Target, 3-hydroxydecanoyl-[acyl-carrier-protein] dehydratase from Pseudomonadota: MVDKRNSYKKEDLDASGRGKLFGENGPPLPSGNMLMMDRITTMTESGGNYDKGFIEAEFDIKPDLWFFSCHFTNDPVMPGCLGLDAMWQLVGFYLGWLGGKGKGRALGVGEVKFTGQVLPTAKKVTYRIHLKRVINRKLIMGVADGEVLVDDKCIYTAKDLKVGLFQDTSSF

Starting antibody Fv, with heavy (H:) and light (L:) chains each numbered sequentially: VH: EVQLQQSGAELVKPGASVKLSCTASGFTLSSNRMHWVKQRPEQGLEWIGRINVSEGYIRYDPKFQGKATITADTSSNSAYLQVSSLTSEDTAVYYCAREEQYDEEDSYWGQGTSVTVSS VL: DIQMTQTTSSLSASLGDRVTISCRASQDIEKYLNWYQQKPDGTVKLLIYYHADLQSGVPSRFSGSGSGTDYSLTISNLEQEDVATYFCQQDFIKYTTFGGGTKLEIK

In silico complex, binder last:
Amino acid sequence: MVDKRNSYKKEDLDASGRGKLFGENGPPLPSGNMLMMDRITTMTESGGNYDKGFIEAEFDIKPDLWFFSCHFTNDPVMPGCLGLDAMWQLVGFYLGWLGGKGKGRALGVGEVKFTGQVLPTAKKVTYRIHLKRVINRKLIMGVADGEVLVDDKCIYTAKDLKVGLFQDTSSF
Amino acid sequence: EVQLQQSGAELVKPGASVKLSCTASGFTLSSNRMHWVKQRPEQGLEWIGRINVSEGYIRYDPKFQGKATITADTSSNSAYLQVSSLTSEDTAVYYCAREEQYDEEDSYWGQGTSVTVSS
Amino acid sequence: DIQMTQTTSSLSASLGDRVTISCRASQDIEKYLNWYQQKPDGTVKLLIYYHADLQSGVPSRFSGSGSGTDYSLTISNLEQEDVATYFCQQDFIKYTTFGGGTKLEIK
Repeated sequence: MVDKRNSYKKEDLDASGRGKLFGENGPPLPSGNMLMMDRITTMTESGGNYDKGFIEAEFDIKPDLWFFSCHFTNDPVMPGCLGLDAMWQLVGFYLGWLGGKGKGRALGVGEVKFTGQVLPTAKKVTYRIHLKRVINRKLIMGVADGEVLVDDKCIYTAKDLKVGLFQDTSSF
Repeated sequence: EVQLQQSGAELVKPGASVKLSCTASGFTLSSNRMHWVKQRPEQGLEWIGRINVSEGYIRYDPKFQGKATITADTSSNSAYLQVSSLTSEDTAVYYCAREEQYDEEDSYWGQGTSVTVSS
Repeated sequence: DIQMTQTTSSLSASLGDRVTISCRASQDIEKYLNWYQQKPDGTVKLLIYYHADLQSGVPSRFSGSGSGTDYSLTISNLEQEDVATYFCQQDFIKYTTFGGGTKLEIK
């Protein structure tokens, strides 16, 4: 039985990365430098644009974050793909939060638009995830739309983010 | 086995209220969405609303806002529908249905409760 | 609200026939469309979800198709047990709505 809360602190997300939040077979978040959020501030089964679930998470921006020194030298900017990956991380987390078992894998996204950037001078990135469907057949899969905001300005949108949970990944 | 057992038929007078029950067996209502659907004689299906039982979150079709009240009681594993200020338009069969968190096998419907509003 | 229209309210066919039941949404519902069967005794069961995916235990003679605003349910090789009323339902956004139903009878 998962510890199903409506919010999670950094230490909880770190525990998820170690496989210690949603049980032995629950999907972990990434750990270390690949964990793209510091907290989940809202986590519900209702609400969102489709009234089928909602996640809001935050990532504190600091000038010394690892990607600013290498992406790019003398032109620091957060890679857009990390914002996209953060949205997939949250969909996978939601599946585990519902009690789903397996190893999480991004399965795709429909449309992604990048219309702004995250510079070292930003304070905070906010992710919003609007669940559309959770499917449980041979594969547990979540489908959601997502938004990335920097200091309250929307800079990325994603439609039909898809994440699946797999018991066996050997055939990938 | 998953089952939704609904309360028995009701004969009620105009202006009264009725409270219908839907009791789950084979699963717990917590972490489920429960729906109520109305079907008047020889008519189609009308969605009344849904409740997310664990969050206590309820959404109604605007036509039923103020007319219908959906509740749940996790200790009795039951969902309820109250219909107030009954008129002949409320004579119908009322169904409860489970919406699964996952799409597999779990849009399960109760047997329906017949409500007749008669003076 | 998203309106769901089934223009055919009643349909008669013979055993073994292929029948198609249509459903139209008032706006794009992105394939979030389900089909339900209501038997004469009132029993309601899900047949098809997400426009074309067959629910577990449903015979393969049932199939769904469509996109955007236009969807259909096809029953091939019609059997006596298929006598029922068939409803489409959108579950795309906050409110769910049903079509008016198509009653299928065997001549």

All structures and binding effects described here are computed predictions, not measurements.

## Variant 1

H:Ser31 has no stable target contact, and H:Ser54 only grazes target Glu45. What do H:S31L and H:S54D do together?

Prediction: The pair is deleterious. Neither new residue holds a contact, H:Asn52 loses its hydrogen bond to target Glu45, and H:Tyr102 leaves target Val134 and Asn136, although H:Arg33 gains packing against Glu45. The aspartate may repel that glutamate, but its effect is not isolated.

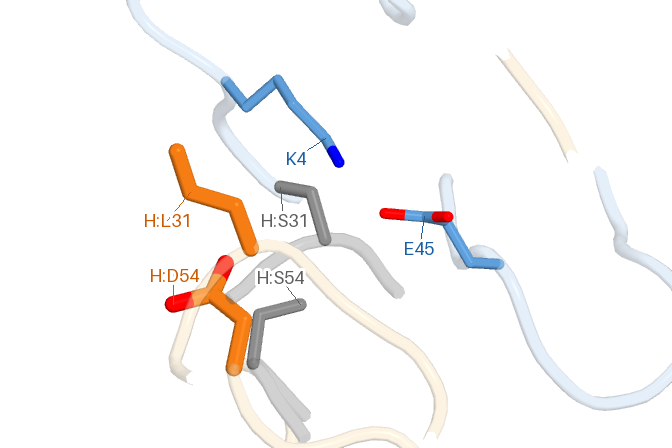
H:S54D and H:S31L with target Lys4 and Glu45; old side chains are gray, new ones orange and target residues blue. Dashes in these pictures mark polar contacts in a single prediction; the text follows the consensus of the predictions, so the two can differ.

## Variant 2

H:Tyr57 rests against target Ser46 and Asp51, and L:Phe92 against target Tyr50. How does H:Y57N with L:F92Y fare?

Prediction: This variant is strongly deleterious. It cannot be placed reliably on the target, so contacts cannot say which mutation is responsible.

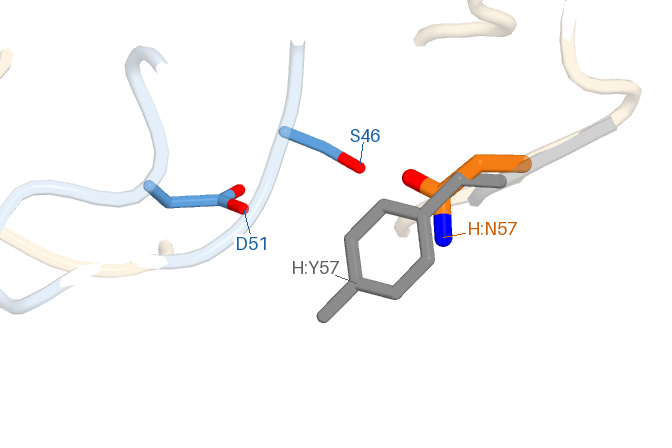
H:Y57N with target Ser46 and Asp51.

## Variant 3

H:Tyr57 lies on target Ser46 and Asp51, while H:Asp103 brushes target Asn136. What follows from H:Y57W and H:D103E?

Prediction: The effect is deleterious. H:Glu103 forms a salt bridge with target Arg133, but H:Trp57 trades target Asp51 for Gly47. Hydrogen bonds to target Ser46 and Lys52 also disappear, suggesting that the larger ring unsettles the fit along this loop.

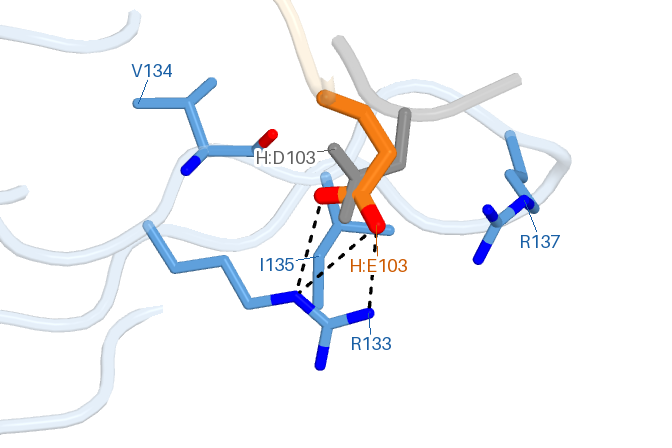
H:D103E with target Arg133, Val134, Ile135 and Arg137.

## Variant 4

H:Tyr102, in CDR-H3, contacts target Val134, Asn136 and Ile140, and L:Tyr32 meets target Lys132 and Arg133. What happens with H:Y102R and L:Y32H?

Prediction: The combination is beneficial and becomes the parent sequence. H:Arg102 settles against target Leu98, despite the like charge of target Lys4 nearby, while L:His32 only skims the surface. CDR-H3 may sit better this way, though either mutation could supply the gain.

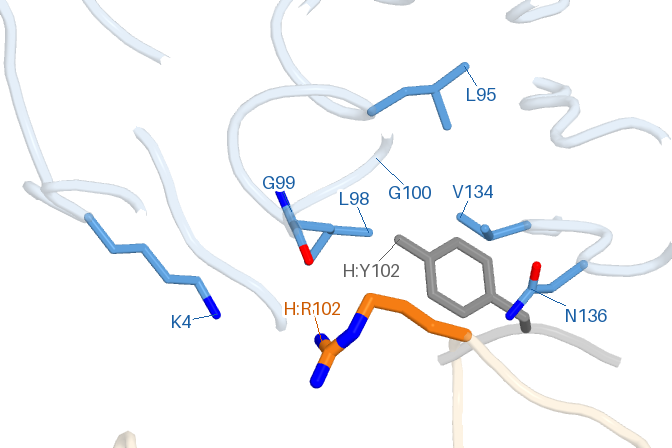
H:Y102R with target residues including Lys4, Leu98, Val134 and Asn136.

## Variant 5

H:Glu104 makes only glancing contact with target Asn136. Does H:E104S matter?

Prediction: It is deleterious. Serine finds no lasting contact, and H:Arg102 comes away from target Leu98. A larger side chain here may help position CDR-H3.

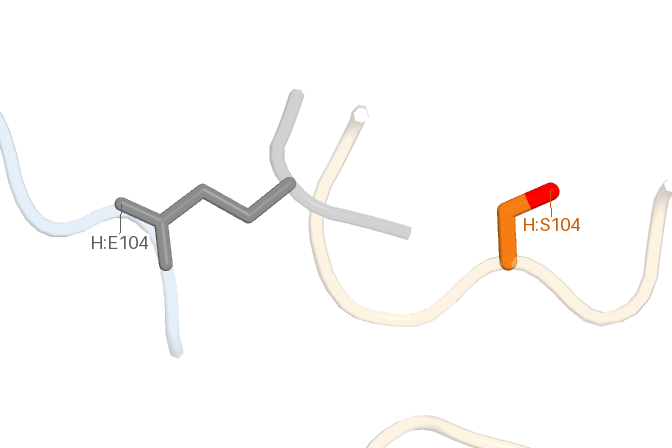
H:E104S, with the old binder overlaid on the new pose and no target residue close enough to draw.

## Variant 6

H:Glu55, in CDR-H2, lies against target Thr44 and the like-charged Glu45. It hydrogen-bonds to the backbone of target Glu45 and Ser46, and to the Ser46 side chain. What is the effect of H:E55S?

Prediction: The mutation is strongly deleterious. Serine keeps none of these contacts. It is probably too short to reach hydrogen bonds whose value outweighs the repulsion between the glutamates.

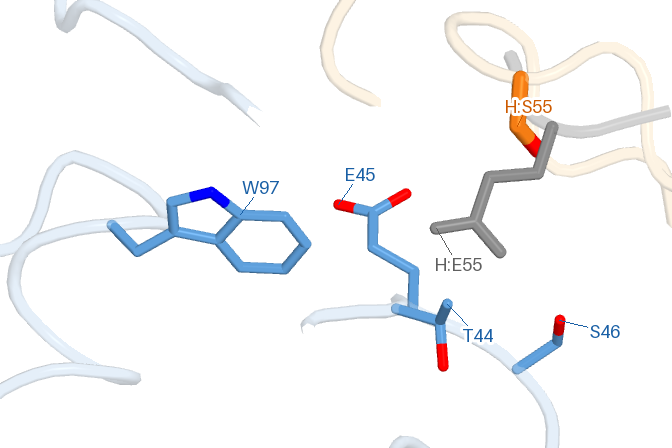
H:E55S with target Thr44, Glu45, Ser46 and Trp97.

## Variant 7

H:Arg33 hydrogen-bonds to the backbone of target Glu45, and framework residue L:Tyr49 both leans on and hydrogen-bonds to target Arg137. How do H:R33T and L:Y49W compare?

Prediction: Together they are deleterious. H:Thr33 has no stable contact, while L:Trp49 spreads over target Arg133, Ile135 and Arg137 without the hydrogen bond. Losing arginine's reach, adding tryptophan's bulk, or both could be the cause.

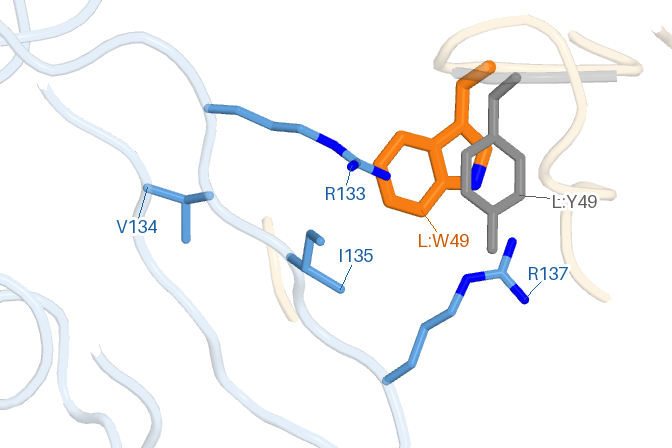
L:Y49W with target Arg133, Val134, Ile135 and Arg137.

## Variant 8

L:Tyr49 still has its packing and hydrogen bond with target Arg137 in the parent sequence. What does L:Y49S do alone?

Prediction: The change is beneficial and is carried forward. Serine itself holds no contact, but the heavy chain gains several. H:Ser54 hydrogen-bonds to target Glu45, H:Gln101 meets target Leu98, and H:Asp103 hydrogen-bonds to the backbone of target Asn136. Removing the ring may let the heavy chain seat more closely.

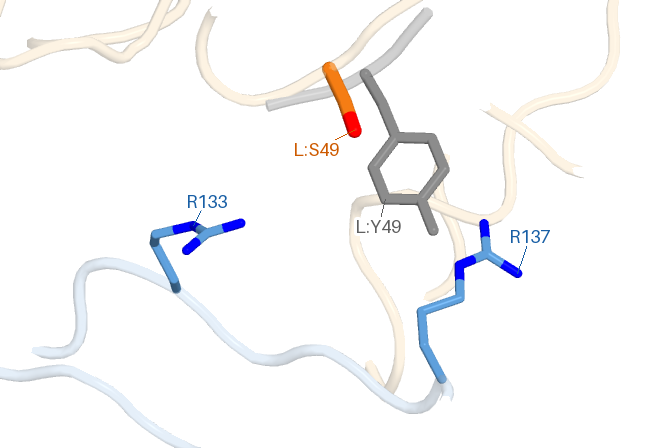
L:Y49S with target Arg133 and Arg137.

## Variant 9

H:Arg50 forms a salt bridge with target Asp51, and H:Glu55 hydrogen-bonds to target Glu45 and Ser46. What comes of H:R50T with H:E55M?

Prediction: The result is strongly deleterious, and no dependable binding pose emerges. Threonine lacks the positive charge and methionine the carboxylate, so both polar attachments are probably lost.

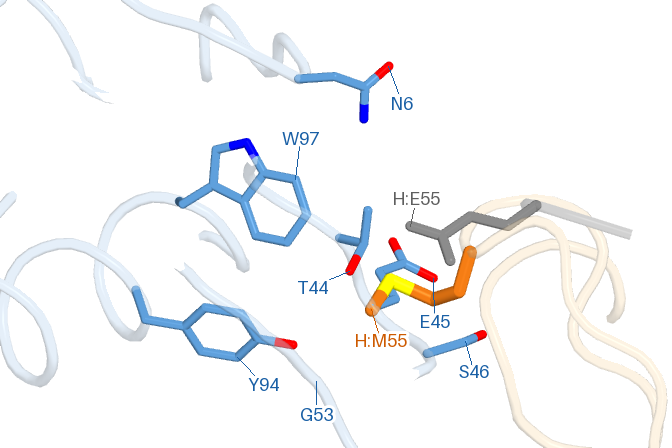
H:E55M, overlaid on the earlier design's pose, with target residues including Thr44, Glu45 and Ser46.

## Variant 10

H:Tyr57 now hydrogen-bonds to target Asp51 as well as lying against it and Ser46. How does H:Y57Q perform?

Prediction: Glutamine is deleterious here. It touches and hydrogen-bonds to target Ser46 but gives up Asp51. H:Arg33 and H:Asn52 also lose hydrogen bonds, although H:Arg102 gains links to target Glu45 and Asn136. Tyrosine seems better shaped to span Ser46 and Asp51.

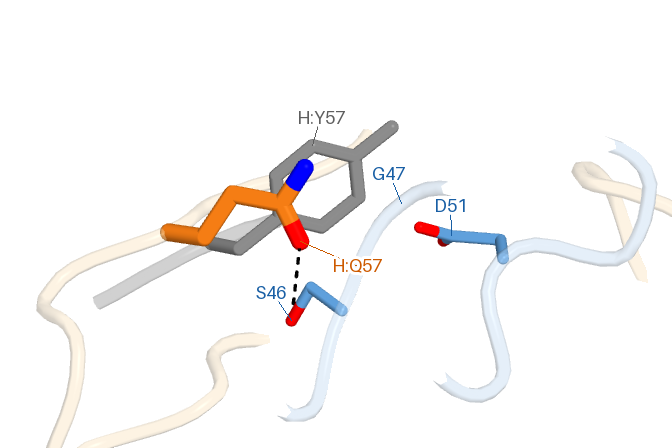
H:Y57Q with target Ser46, Gly47 and Asp51.

## Variant 11

H:Glu55 engages target Thr44 through Ser46, and H:Tyr57 spans target Ser46 and Asp51. What if H:E55P and H:Y57I are combined?

Prediction: The outcome is strongly deleterious. The modelled complex is too uncertain to read contacts from. Neither new side chain can hydrogen-bond, and proline may also distort CDR-H2.

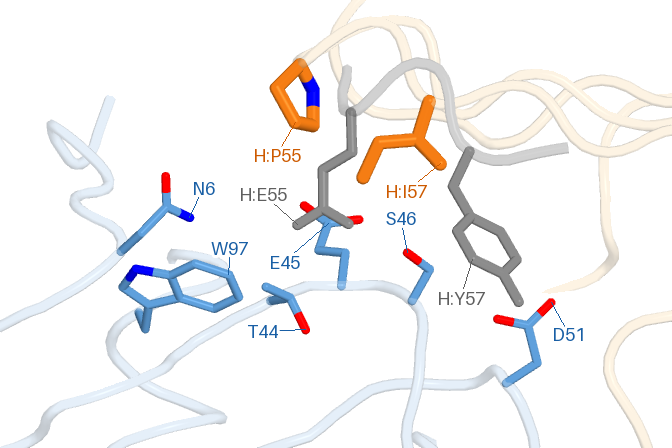
H:E55P and H:Y57I with target residues including Thr44, Glu45, Ser46 and Asp51.

## Variant 12

H:Gln101 sits against target Glu45 and Leu98, and L:Phe92 against target Tyr50. What do H:Q101I and L:F92L bring?

Prediction: They are beneficial, and both join the parent sequence. Each new residue keeps the same partners, while L:Ile93 loses contact with target Tyr50. Isoleucine may suit the nonpolar Leu98 better than glutamine does, but the contacts neither clearly explain the gain nor separate the mutations.

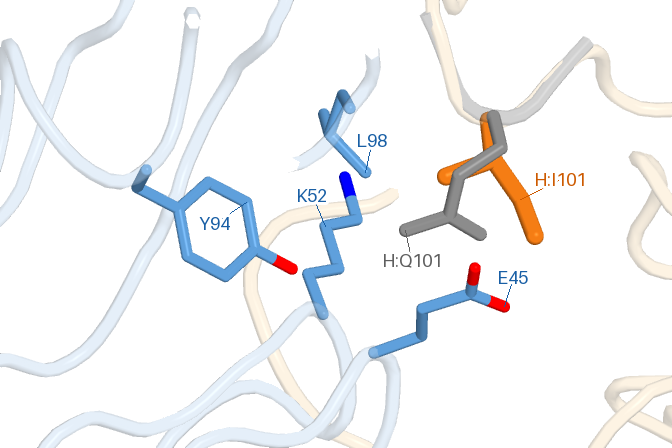
H:Q101I with target Glu45, Lys52, Tyr94 and Leu98.

## Variant 13

H:Asn52 donates a hydrogen bond to target Glu45. What is the consequence of H:N52V?

Prediction: It is roughly neutral and is not kept. Valine nestles against target Glu45 and Ser46. L:Asp91 gains a salt bridge with target Lys52, while L:Gln55 loses its hydrogen bond to target Arg137. These exchanges plausibly cancel out.

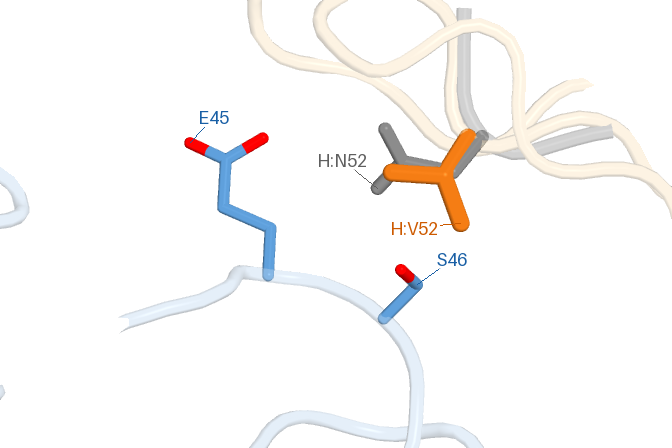
H:N52V with target Glu45 and Ser46.

## Variant 14

H:Glu104 now forms salt bridges with target Lys52 and Arg133, touches Ile135, and shares a backbone hydrogen bond with Val134. L:Glu30 pairs with target Lys132 and Lys159. How do H:E104L and L:E30D fare?

Prediction: The net effect is about neutral, so the parent sequence stands. L:Asp30 preserves its salt bridges. H:Leu104 keeps the backbone bond and packs against target Lys52 and Val134, while L:Asp91 pairs with Lys52 and H:Arg33 shifts to the backbone of target Asp51. These contacts may offset the lost charge.

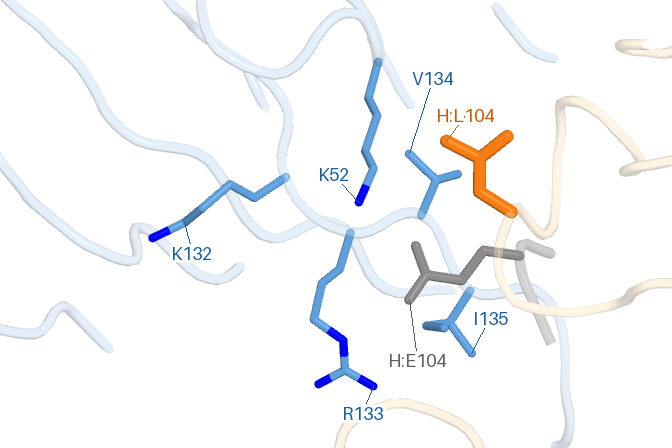
H:E104L with target Lys52 and Lys132 through Ile135.

## The resulting design

The best design carries H:Q101I, H:Y102R, L:Y32H, L:Y49S and L:F92L, and is predicted to be far better than the starting antibody.

Its sequence: VH: EVQLQQSGAELVKPGASVKLSCTASGFTLSSNRMHWVKQRPEQGLEWIGRINVSEGYIRYDPKFQGKATITADTSSNSAYLQVSSLTSEDTAVYYCAREEIRDEEDSYWGQGTSVTVSS VL: DIQMTQTTSSLSASLGDRVTISCRASQDIEKHLNWYQQKPDGTVKLLISYHADLQSGVPSRFSGSGSGTDYSLTISNLEQEDVATYFCQQDLIKYTTFGGGTKLEIK

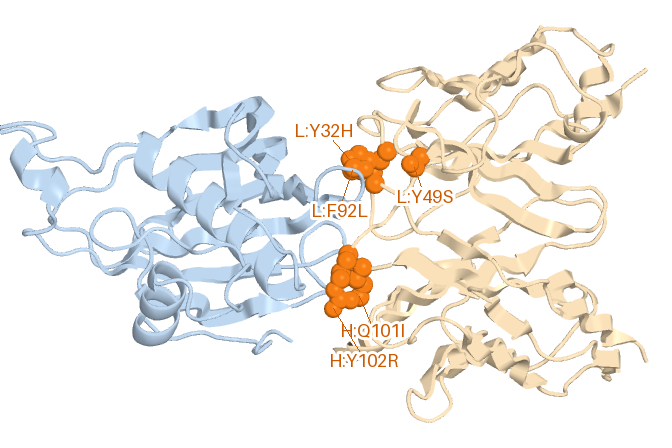
The final complex, with the target pale blue, the binder pale orange and side chains that differ from the start as orange spheres.

## What does this target want from a binder?

Along target Thr44 to Lys52, the predictions favor side chains with the reach to make specific polar contacts. Single mutations support glutamate at H:55, bonding to the loop's backbone, and tyrosine at H:57, spanning target Ser46 and Asp51. H:Arg33 adds backbone hydrogen bonds, and H:Arg50 and H:Arg59 pair with target Asp51.

The target's basic patch of Lys132, Arg133, Arg137 and Lys159 is met by acidic residues: H:Asp103, H:Glu104, H:Glu105, L:Glu30 and L:Asp53. The predictions also favor a small residue, serine, at L:49. H:Ile101 and H:Arg102 cover target Leu98, L:Leu92 meets target Tyr50, and L:His32 lies on the basic patch, though these four are supported only as paired mutations.

Valine is tolerated at H:52, as is leucine at H:104 alongside aspartate at L:30. The changes to avoid are replacing H:Glu55 or H:Tyr57 and shrinking H:104 to serine. Removing H:Arg33 or H:Arg50 and enlarging L:49 also look unfavorable, with less certainty because each comes with a second mutation.